Q: The target is a phosphohydrolase from Mycobacteriaceae: MTQLIDAHAVTDDVLARFHEFLGPDAQRYRNHVYRCLNYQRILLQLNVIPDDVALAWALHDIGVWTTGWDYIEPSLQYVDELASAYGVDNVERARQMVEWHHKLRPCEDRWTETFRVADRIDVSRGLIRSGVPRTDITQVVQAFPYLGFQALLVRTAASWTLKHPLHPMPMLRW

The starting minibinder is: SRAREILKLQVAVGVLALPDEERRAVEDLNLDEDDGLWRAFKAWPRNLGVTDEAEIRRDYEEALR

In silico complex, binder last:
């Protein structure tokens, strides 16, 4: 598919709410969100993204900036708090996508699984492709450049490990 | 397999941590493919300067068990 989703009202409004927390990282996080959003819609063969999915993408890593590297629970709390503000009926699906996105085990739910896979494509900088054609990944990255996002993740993981040597990757679960 | 999924993530992180020149040499590999994963594993920082490919291959095969 050559049509990219480059804006979503729910996603962008949520990102604006967290602008002060994101600070200098606001554009690089937005680009990560929109790359993932497009990978997921390509895997699902969709041209639009439901509001619950858009909410989940905007919030999935937000806890990194509000709280720290152990960010899944804070991110889930924001899903619960903001779902009604955006008229999101399927809060459970949004929560499941955020909760599962770092799990190593595949999920049988198609929305949750494509969400998980989309994040892995992006975190791996396209080394793991999971069935998304390389040409589509190239197009998505041209529209939404990495802006050092993966380098930030590596530096953040290193900093966390120095402070919490027994729990270096708290988000990776089976 | 679980071991393969773990190795793919470990290798991806290792490649992303490489200096720019070395990373660019391998950043186009596809870790979903057996050959791509193997070639990326060989580029992993702990294998830099290692001349005994048979030893690297044994480590790779053990990681996949």
């Amino acid at each position: 598919m050559t049509q990219l989703i480059d804006a979503h009202a729910v996603t962008d409004d949520v990102l604006a709410r967290f602008h002060e927390f994101l600070g200098p990282d606001a554009q690089r996080y937005r680009n990560h969100v929109y790359r993932c959003l497009n990978y997921q819609r390509i895997l699902l063969q969709l041209n639009v993204i439901p509001d619950d999915v858009a909410l989940a993408w905007a919030l999935h890593d937000i806890g990194v900036w509000t709280t720290g590297w152990d960010y899944i629970e804070p991110s889930l709390q924001y899903v619960d708090e903001l779902a009604s503000a955006y008229g999101v009926d399927n809060v459970e699906r949004a929560r499941q996508m955020v909760e599962w996105h770092h799990k190593l085990r595949p999920c049988e739910d198609r929305w949750t699984e494509t969400f998980r896979v989309a994040d892995r494509i992006d975190v791996s900088r396209g080394l793991i492709r999971s069935g998304v054609p390389r040409t589509d990944i190239t197009q998505v990255v041209q529209a939404f450049p990495y802006l050092g996002f993966q380098a930030l993740l590596v530096r953040t993981a290193a900093s966390w490990t120095l402070k919490h040597p027994l729990h270096p990757m708290p988000m990776l679960r089976w | 397999s679980r071991a393969r999924e773990i190795l793919k993530l470990q290798v991806a992180v290792g490649v992303l941590a490489l200096p720019d020149e070395e990373r660019r040499a391998v950043e186009d590999l596809n870790l979903d493919e057996d050959d791509g994963l193997w070639r990326a594993f060989k580029a992993w920082p702990r294998n830099l300067g290692v001349t005994d490919e048979a030893e690297i291959r044994r480590d790779y095969e053990e990681a996949l068990r």

A: All structures and mutation effects here are computed, inferred from predictions of the interface rather than measured.

Q: Binder Lys8 rests on target Ile128, Leu16 on Ser124, Arg125 and Gln150, and Leu31 on Leu127 and Ile128, while Arg23 sits near target Arg125. What's the likely effect of Lys8Leu/Leu16Asp/Arg23Gln/Leu31Val?

A: Likely a large loss in binding, with no reliable placement of the binder. Putting a charge in place of Leu16 may be costly, but no mutation is isolated.

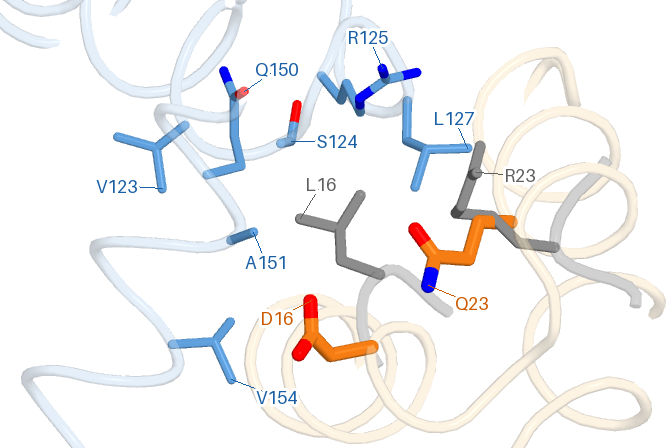
Leu16Asp/Arg23Gln overlaid on the earlier pose near target Ser124, Arg125 and Gln150, with old side chains gray, new ones orange and target residues blue. Throughout, dashed lines are the polar contacts of just the one model drawn; the text goes by what most predictions agree on, which may be fewer bonds.

Q: Ile6, in the binder's first helix, leans on target Leu104. Should I expect Ile6Glu to boost binding?

A: Yes, a boost is likely, and this becomes the working design. Glu6 still touches Leu104, while binder Glu27 loses its salt bridge to target Arg125. The contacts don't explain the gain.

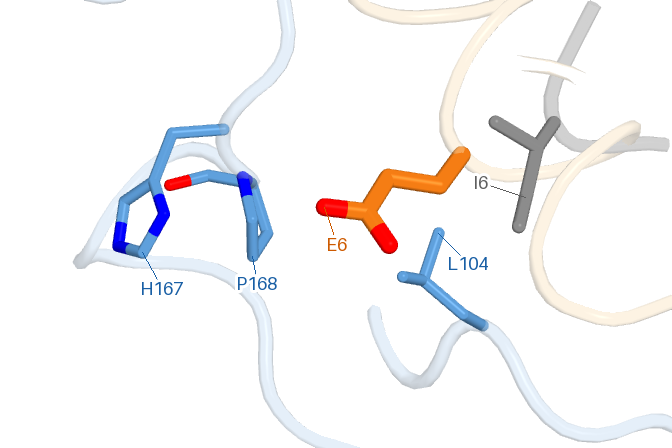
Ile6Glu beside target Leu104, His167 and Pro168.

Q: Binder loop residue Leu29 makes a backbone hydrogen bond to target Arg129. Does Leu29His outperform the working design?

A: No, it is predicted to underperform. His29 only grazes target Leu127 and Arg129, and the bond is gone. Leucine may support the loop's shape better.

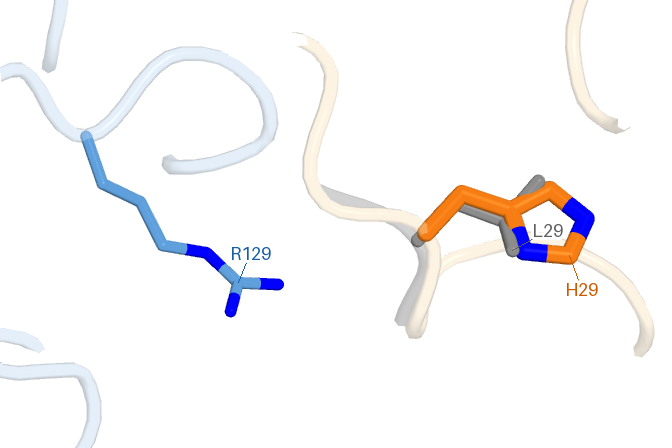
Leu29His beside target Arg129.

Q: Binder Glu5 pairs with target Arg120, Leu16 nestles against Ser124, Arg125, Leu127 and Val154, and Leu31 covers Leu127 and Ile128. Binder Phe41 has no lasting target contact. What's the likely effect of Glu5Gln/Leu16Ile/Leu31Asn/Phe41His?

A: Likely a large loss, with no dependable binding arrangement. Removing Glu5's charge or making position 31 polar could each contribute.

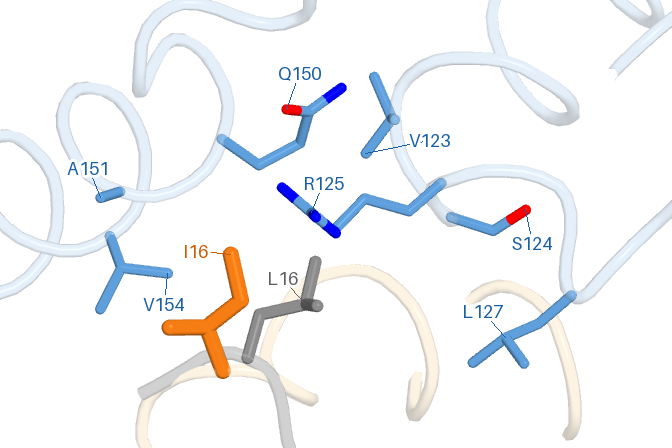
Leu16Ile among target Ser124, Arg125, Leu127 and Val154.

Q: Binder Asn30 lies against target Arg129, and Trp44, in the third helix, brushes target Thr161. Should I expect Asn30Asp/Trp44Phe to boost binding?

A: No, expect a decline. Asp30 still touches Arg129 but gains no salt bridge, and Phe44 makes no steady target contact. Either could be responsible.

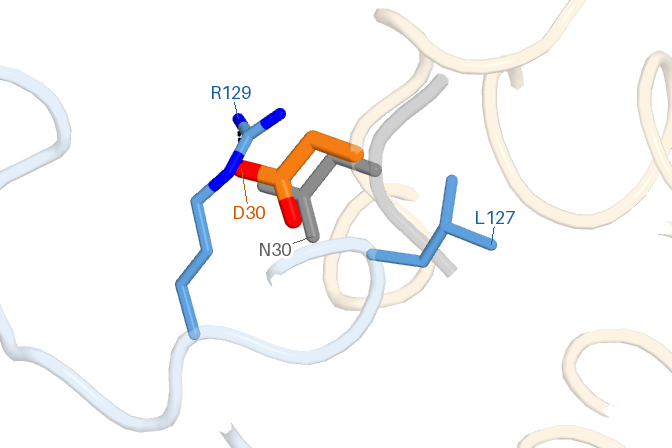
Asn30Asp near target Leu127 and Arg129.

Q: Binder Glu6 touches target Leu104, and Leu29 bonds to Arg129. Is it correct that Glu6Ile/Leu29Phe outperforms the working design?

A: Incorrect; the prediction is that it underperforms. Ile6 hardly reaches Leu104, while Phe29 keeps the backbone bond. Undoing the earlier gain at position 6 may be enough to explain this.

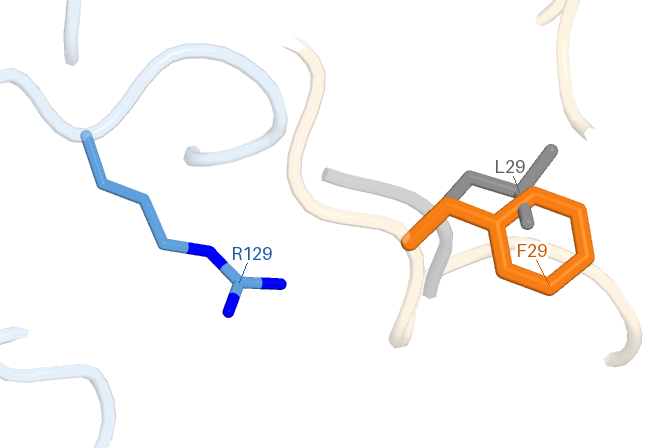
Leu29Phe beside target Arg129.

Q: In the binder's first helix, Leu9 now contacts target Met169 and Leu172, and Ala12 meets Ser124 and Leu127. What's the likely effect of Leu9Ala/Ala12Val?

A: Likely a gain in binding, and both mutations enter the working design. Ala9 skims target Leu104 and Leu172, Val12 sits against Ser124 and Ile128, and binder Glu5 picks up target Trp174. Trading bulk between these positions may seat the helix better, though neither is tested alone.

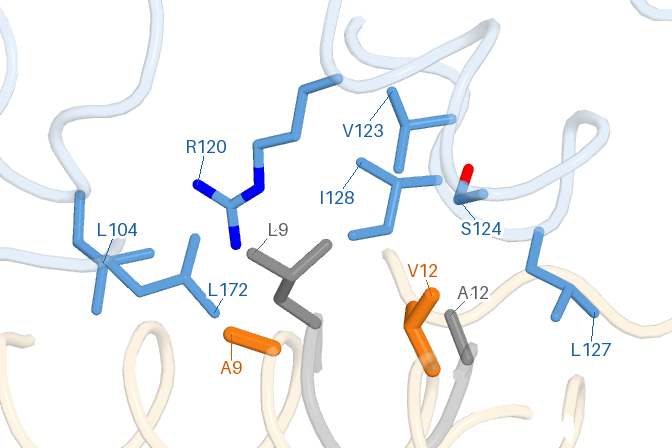
Leu9Ala/Ala12Val near target Leu104, Ser124, Ile128 and Leu172.

Q: Binder Ala9 lightly touches target Leu104 and Leu172, and Leu29 bonds to Arg129. Should I expect Ala9Asp/Leu29His to boost binding?

A: No, expect a decline. Asp9 forms a salt bridge with target Arg120, but His29 loses the backbone bond. Histidine already fared poorly alone, making it the likelier cause.

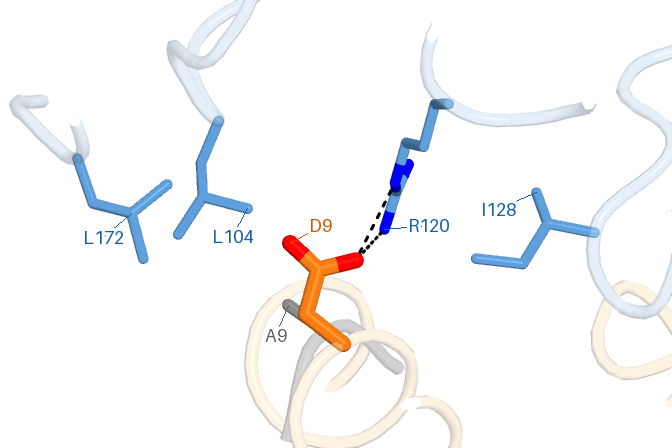
Ala9Asp near target Arg120, Leu104 and Leu172.

Q: Binder Arg2 lies on target Trp174, and Ala17 grazes Val154. Does Arg2Glu/Ala17Ser outperform the working design?

A: No, it is predicted to bind less well. Ser17 still grazes Val154, but Glu2 and binder Glu5 both lose Trp174. An aromatic ring probably suits arginine's flat, positive end better than a carboxylate.

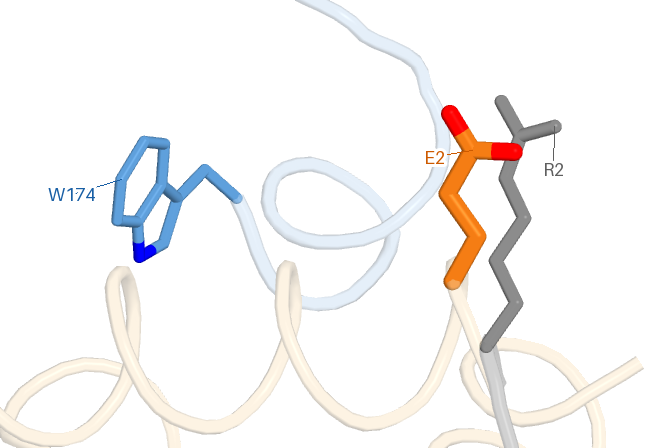
Arg2Glu beside target Trp174.

Q: Binder Leu29 still bonds to target Arg129. What's the likely effect of Leu29His alone in the current working design?

A: Likely a loss. This time His29 keeps the backbone bond, so breaking it cannot be the whole explanation. Leucine's nonpolar side chain may matter to the loop itself.

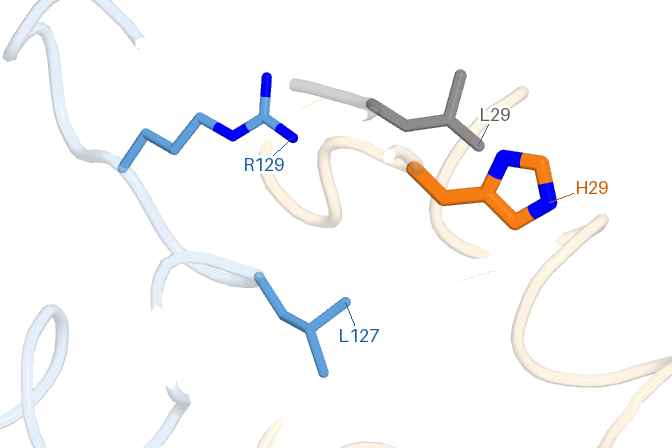
Leu29His near target Leu127 and Arg129.

Q: Val50, in a binder loop, has no steady contact with the target. Should I expect Val50Arg to boost binding?

A: No, expect no real change, so the working design stays. Binder Leu31 loses contact with target Ile128, but Arg50 remains clear of the interface, which may explain the tolerance.

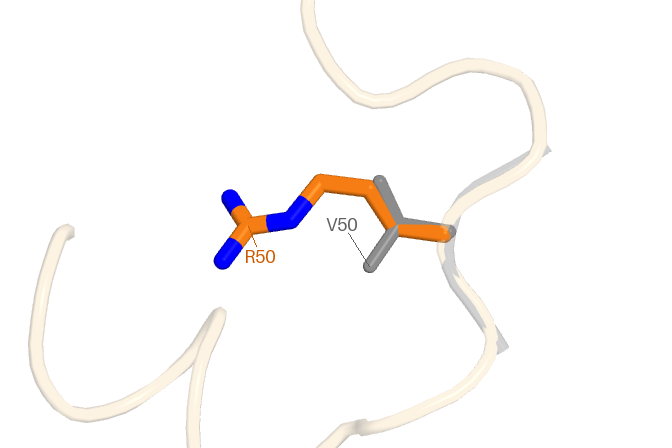
Val50Arg, with no target residue close enough to draw.

Q: Binder Glu5 engages target Arg120 and Trp174, Ala17 grazes Val154, Arg23 is near Arg125, and Leu31 covers Leu127 and Ile128. Is it correct that Glu5Asp/Ala17Pro/Arg23Tyr/Leu31Phe outperforms the working design?

A: Incorrect; it is predicted to underperform badly. Phe31 preserves the leucine's contacts and Tyr23 rests on Arg125, but the shorter Asp5 loses the salt bridge. Binder Arg2 also leaves Trp174, and Val15 leaves Leu127. Pro17 may distort the first helix, though blame can't be assigned.

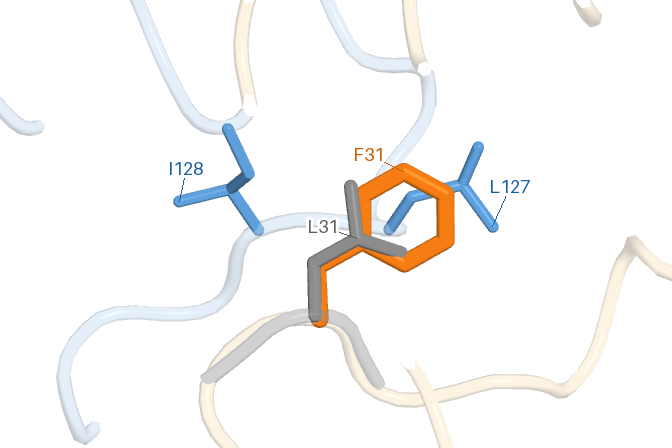
Leu31Phe against target Leu127 and Ile128.

Q: Binder Arg2 rests on target Trp174. What's the likely effect of Arg2Glu by itself?

A: Likely a loss in binding. Glu2 holds no steady target contact. With the mutation isolated, the case for arginine against this ring is stronger.

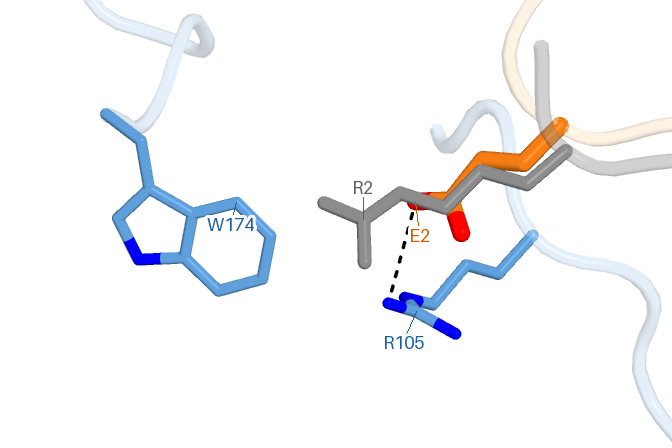
Arg2Glu near target Arg105 and Trp174.

Q: Binder Arg23 is near the similarly charged target Arg125, while loop residue Asp28 has a backbone bond to Arg129 and a salt bridge to Arg134. Should I expect Arg23Gln/Asp28Met to boost binding?

A: No, expect a steep decline, with no trustworthy placement. Methionine cannot make the salt bridge, which may outweigh any relief from repulsion, although Gln23 could also contribute.

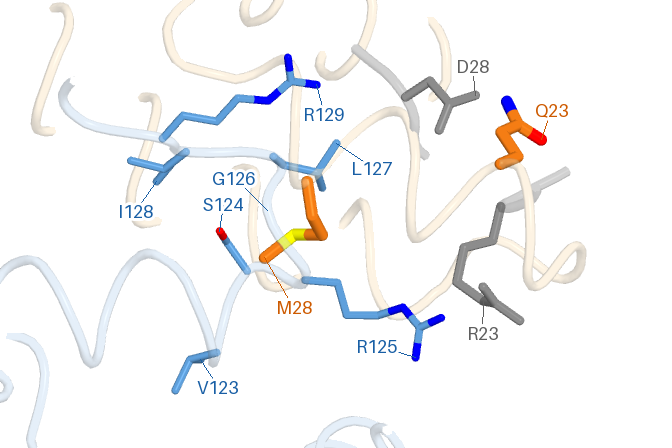
Arg23Gln/Asp28Met overlaid on the earlier pose near target Arg125 and Arg129.

Q: Binder Ala9 brushes target Leu104 and Leu172, and Ala17 brushes Val154. Does Ala9Asp/Ala17Ser outperform the working design?

A: No, predicted binding is on par, so neither is kept. Asp9 pairs with target Arg120, Ser17 still brushes Val154, and binder Val12 gains Leu127, but Glu5 loses Trp174. These shifts may cancel out.

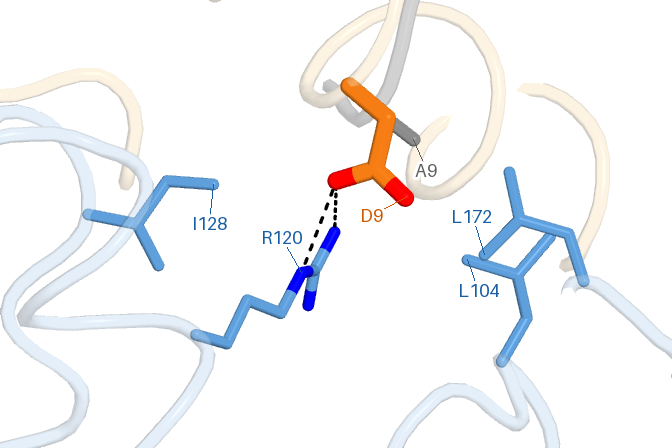
Ala9Asp among target Leu104, Arg120, Ile128 and Leu172.

Q: Binder Glu5 engages target Arg120 and Trp174, Glu6 and Ala9 skim Leu104, and Leu31 covers Leu127 and Ile128. What's the likely effect of Glu5Arg/Glu6Phe/Ala9Gly/Leu31Glu?

A: Likely a large loss, and the binder's position becomes uncertain. Arg5 could repel Arg120, Gly9 could loosen the helix, and Glu31 would bring charge to a greasy patch. Their effects can't be separated.

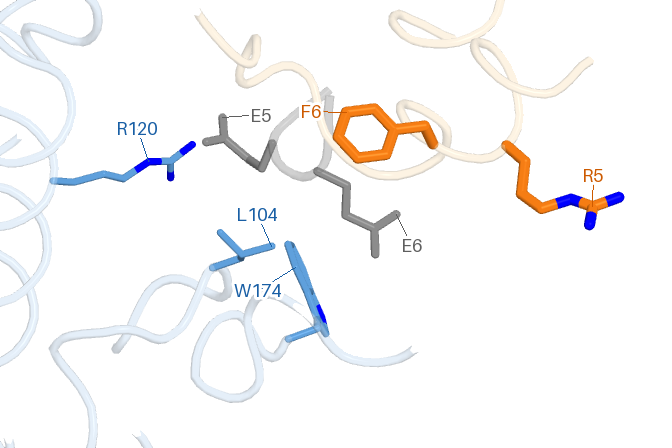
Glu5Arg/Glu6Phe overlaid on the earlier pose near target Leu104, Arg120 and Trp174.

Q: Binder Ala9 grazes target Leu104 and Leu172, and Ala17 grazes Val154, while Asn47 and Val50 lack steady target contacts. Should I expect Ala9Asp/Ala17Ser/Asn47Ser/Val50Arg to boost binding?

A: Yes, a boost is likely, and all four join the working design. Asp9 pairs with target Arg120, binder Val12 gains Leu127, and Glu27 regains its bridge to Arg125, though Glu5 loses Trp174. Better charge pairing may help, but Ala9Asp/Ala17Ser and Val50Arg were each neutral, and Ser47 and Arg50 stay off the target. No single mutation earns the credit.

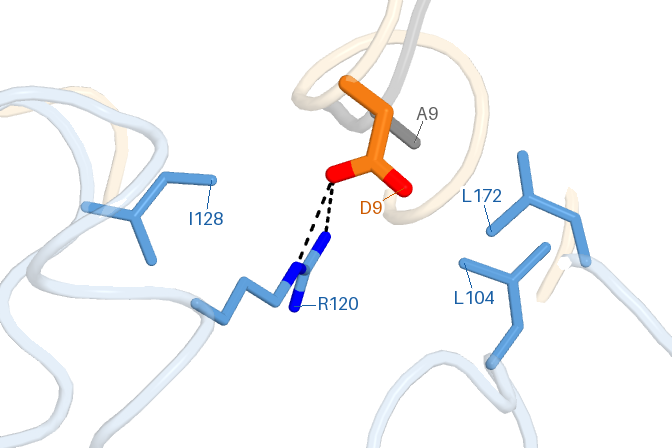
Ala9Asp beside target Arg120, Leu104 and Ile128.

Q: Binder Lys8 lies against target Ile128, and Asp9 pairs with Arg120. Is it correct that Lys8Arg/Asp9Ile outperforms the working design?

A: Incorrect; weaker binding is predicted. The binder shifts, and both new residues make only glancing contacts. Binder Glu5 gains target Leu104 and Leu16 gains Val154, but Glu5's backbone bond to Arg120 goes, as does the bridge from position 9. A looser hold on Arg120 is a plausible cause.

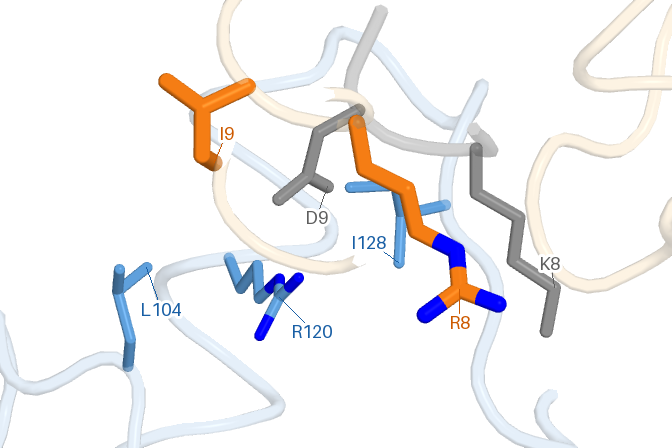
Lys8Arg/Asp9Ile near target Leu104, Arg120 and Ile128.

Q: Which design is best overall?

A: The one carrying Ile6Glu/Leu9Asp/Ala12Val/Ala17Ser/Asn47Ser/Val50Arg, predicted to bind far better than the start, with a confidently modelled interface: SRAREELKDQVVVGVLSLPDEERRAVEDLNLDEDDGLWRAFKAWPRSLGRTDEAEIRRDYEEALR

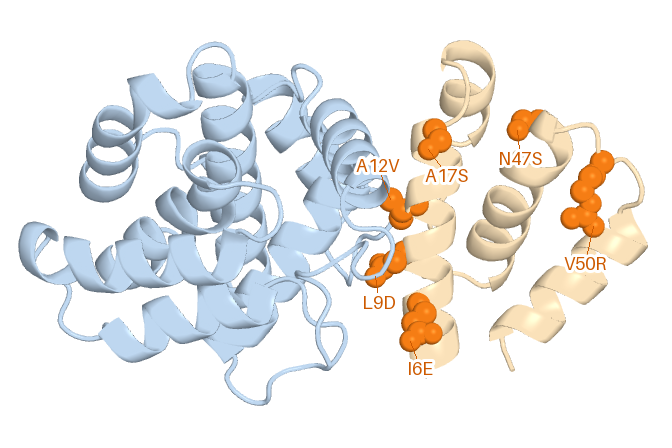
The final complex, with the target pale blue, the binder pale orange and side chains that differ from the start as orange spheres.

Q: What does this target want from a binder?

A: The predictions favor acidic side chains facing its arginines: binder Glu5 and Asp9 at Arg120, Glu27 at Arg125, and Asp28 at Arg134. Alanine also serves at position 9. They favor nonpolar residues around target Ser124, Leu127 and Ile128, supplied by binder Val12, Val15 and Leu31, with Leu16 against Arg125 and Gln150. The binder loop from Asp28 to Asp32 adds hydrogen bonds involving the backbone along target Leu127, Arg129 and Ser130.

Single mutations support arginine at binder position 2, against target Trp174, glutamate over isoleucine at 6, and leucine at 29. They argue against Glu2 and His29. On weaker evidence from combined mutations, avoid removing the charge at 5 or 28, making 16 or 31 polar, or putting proline or glycine in the first helix.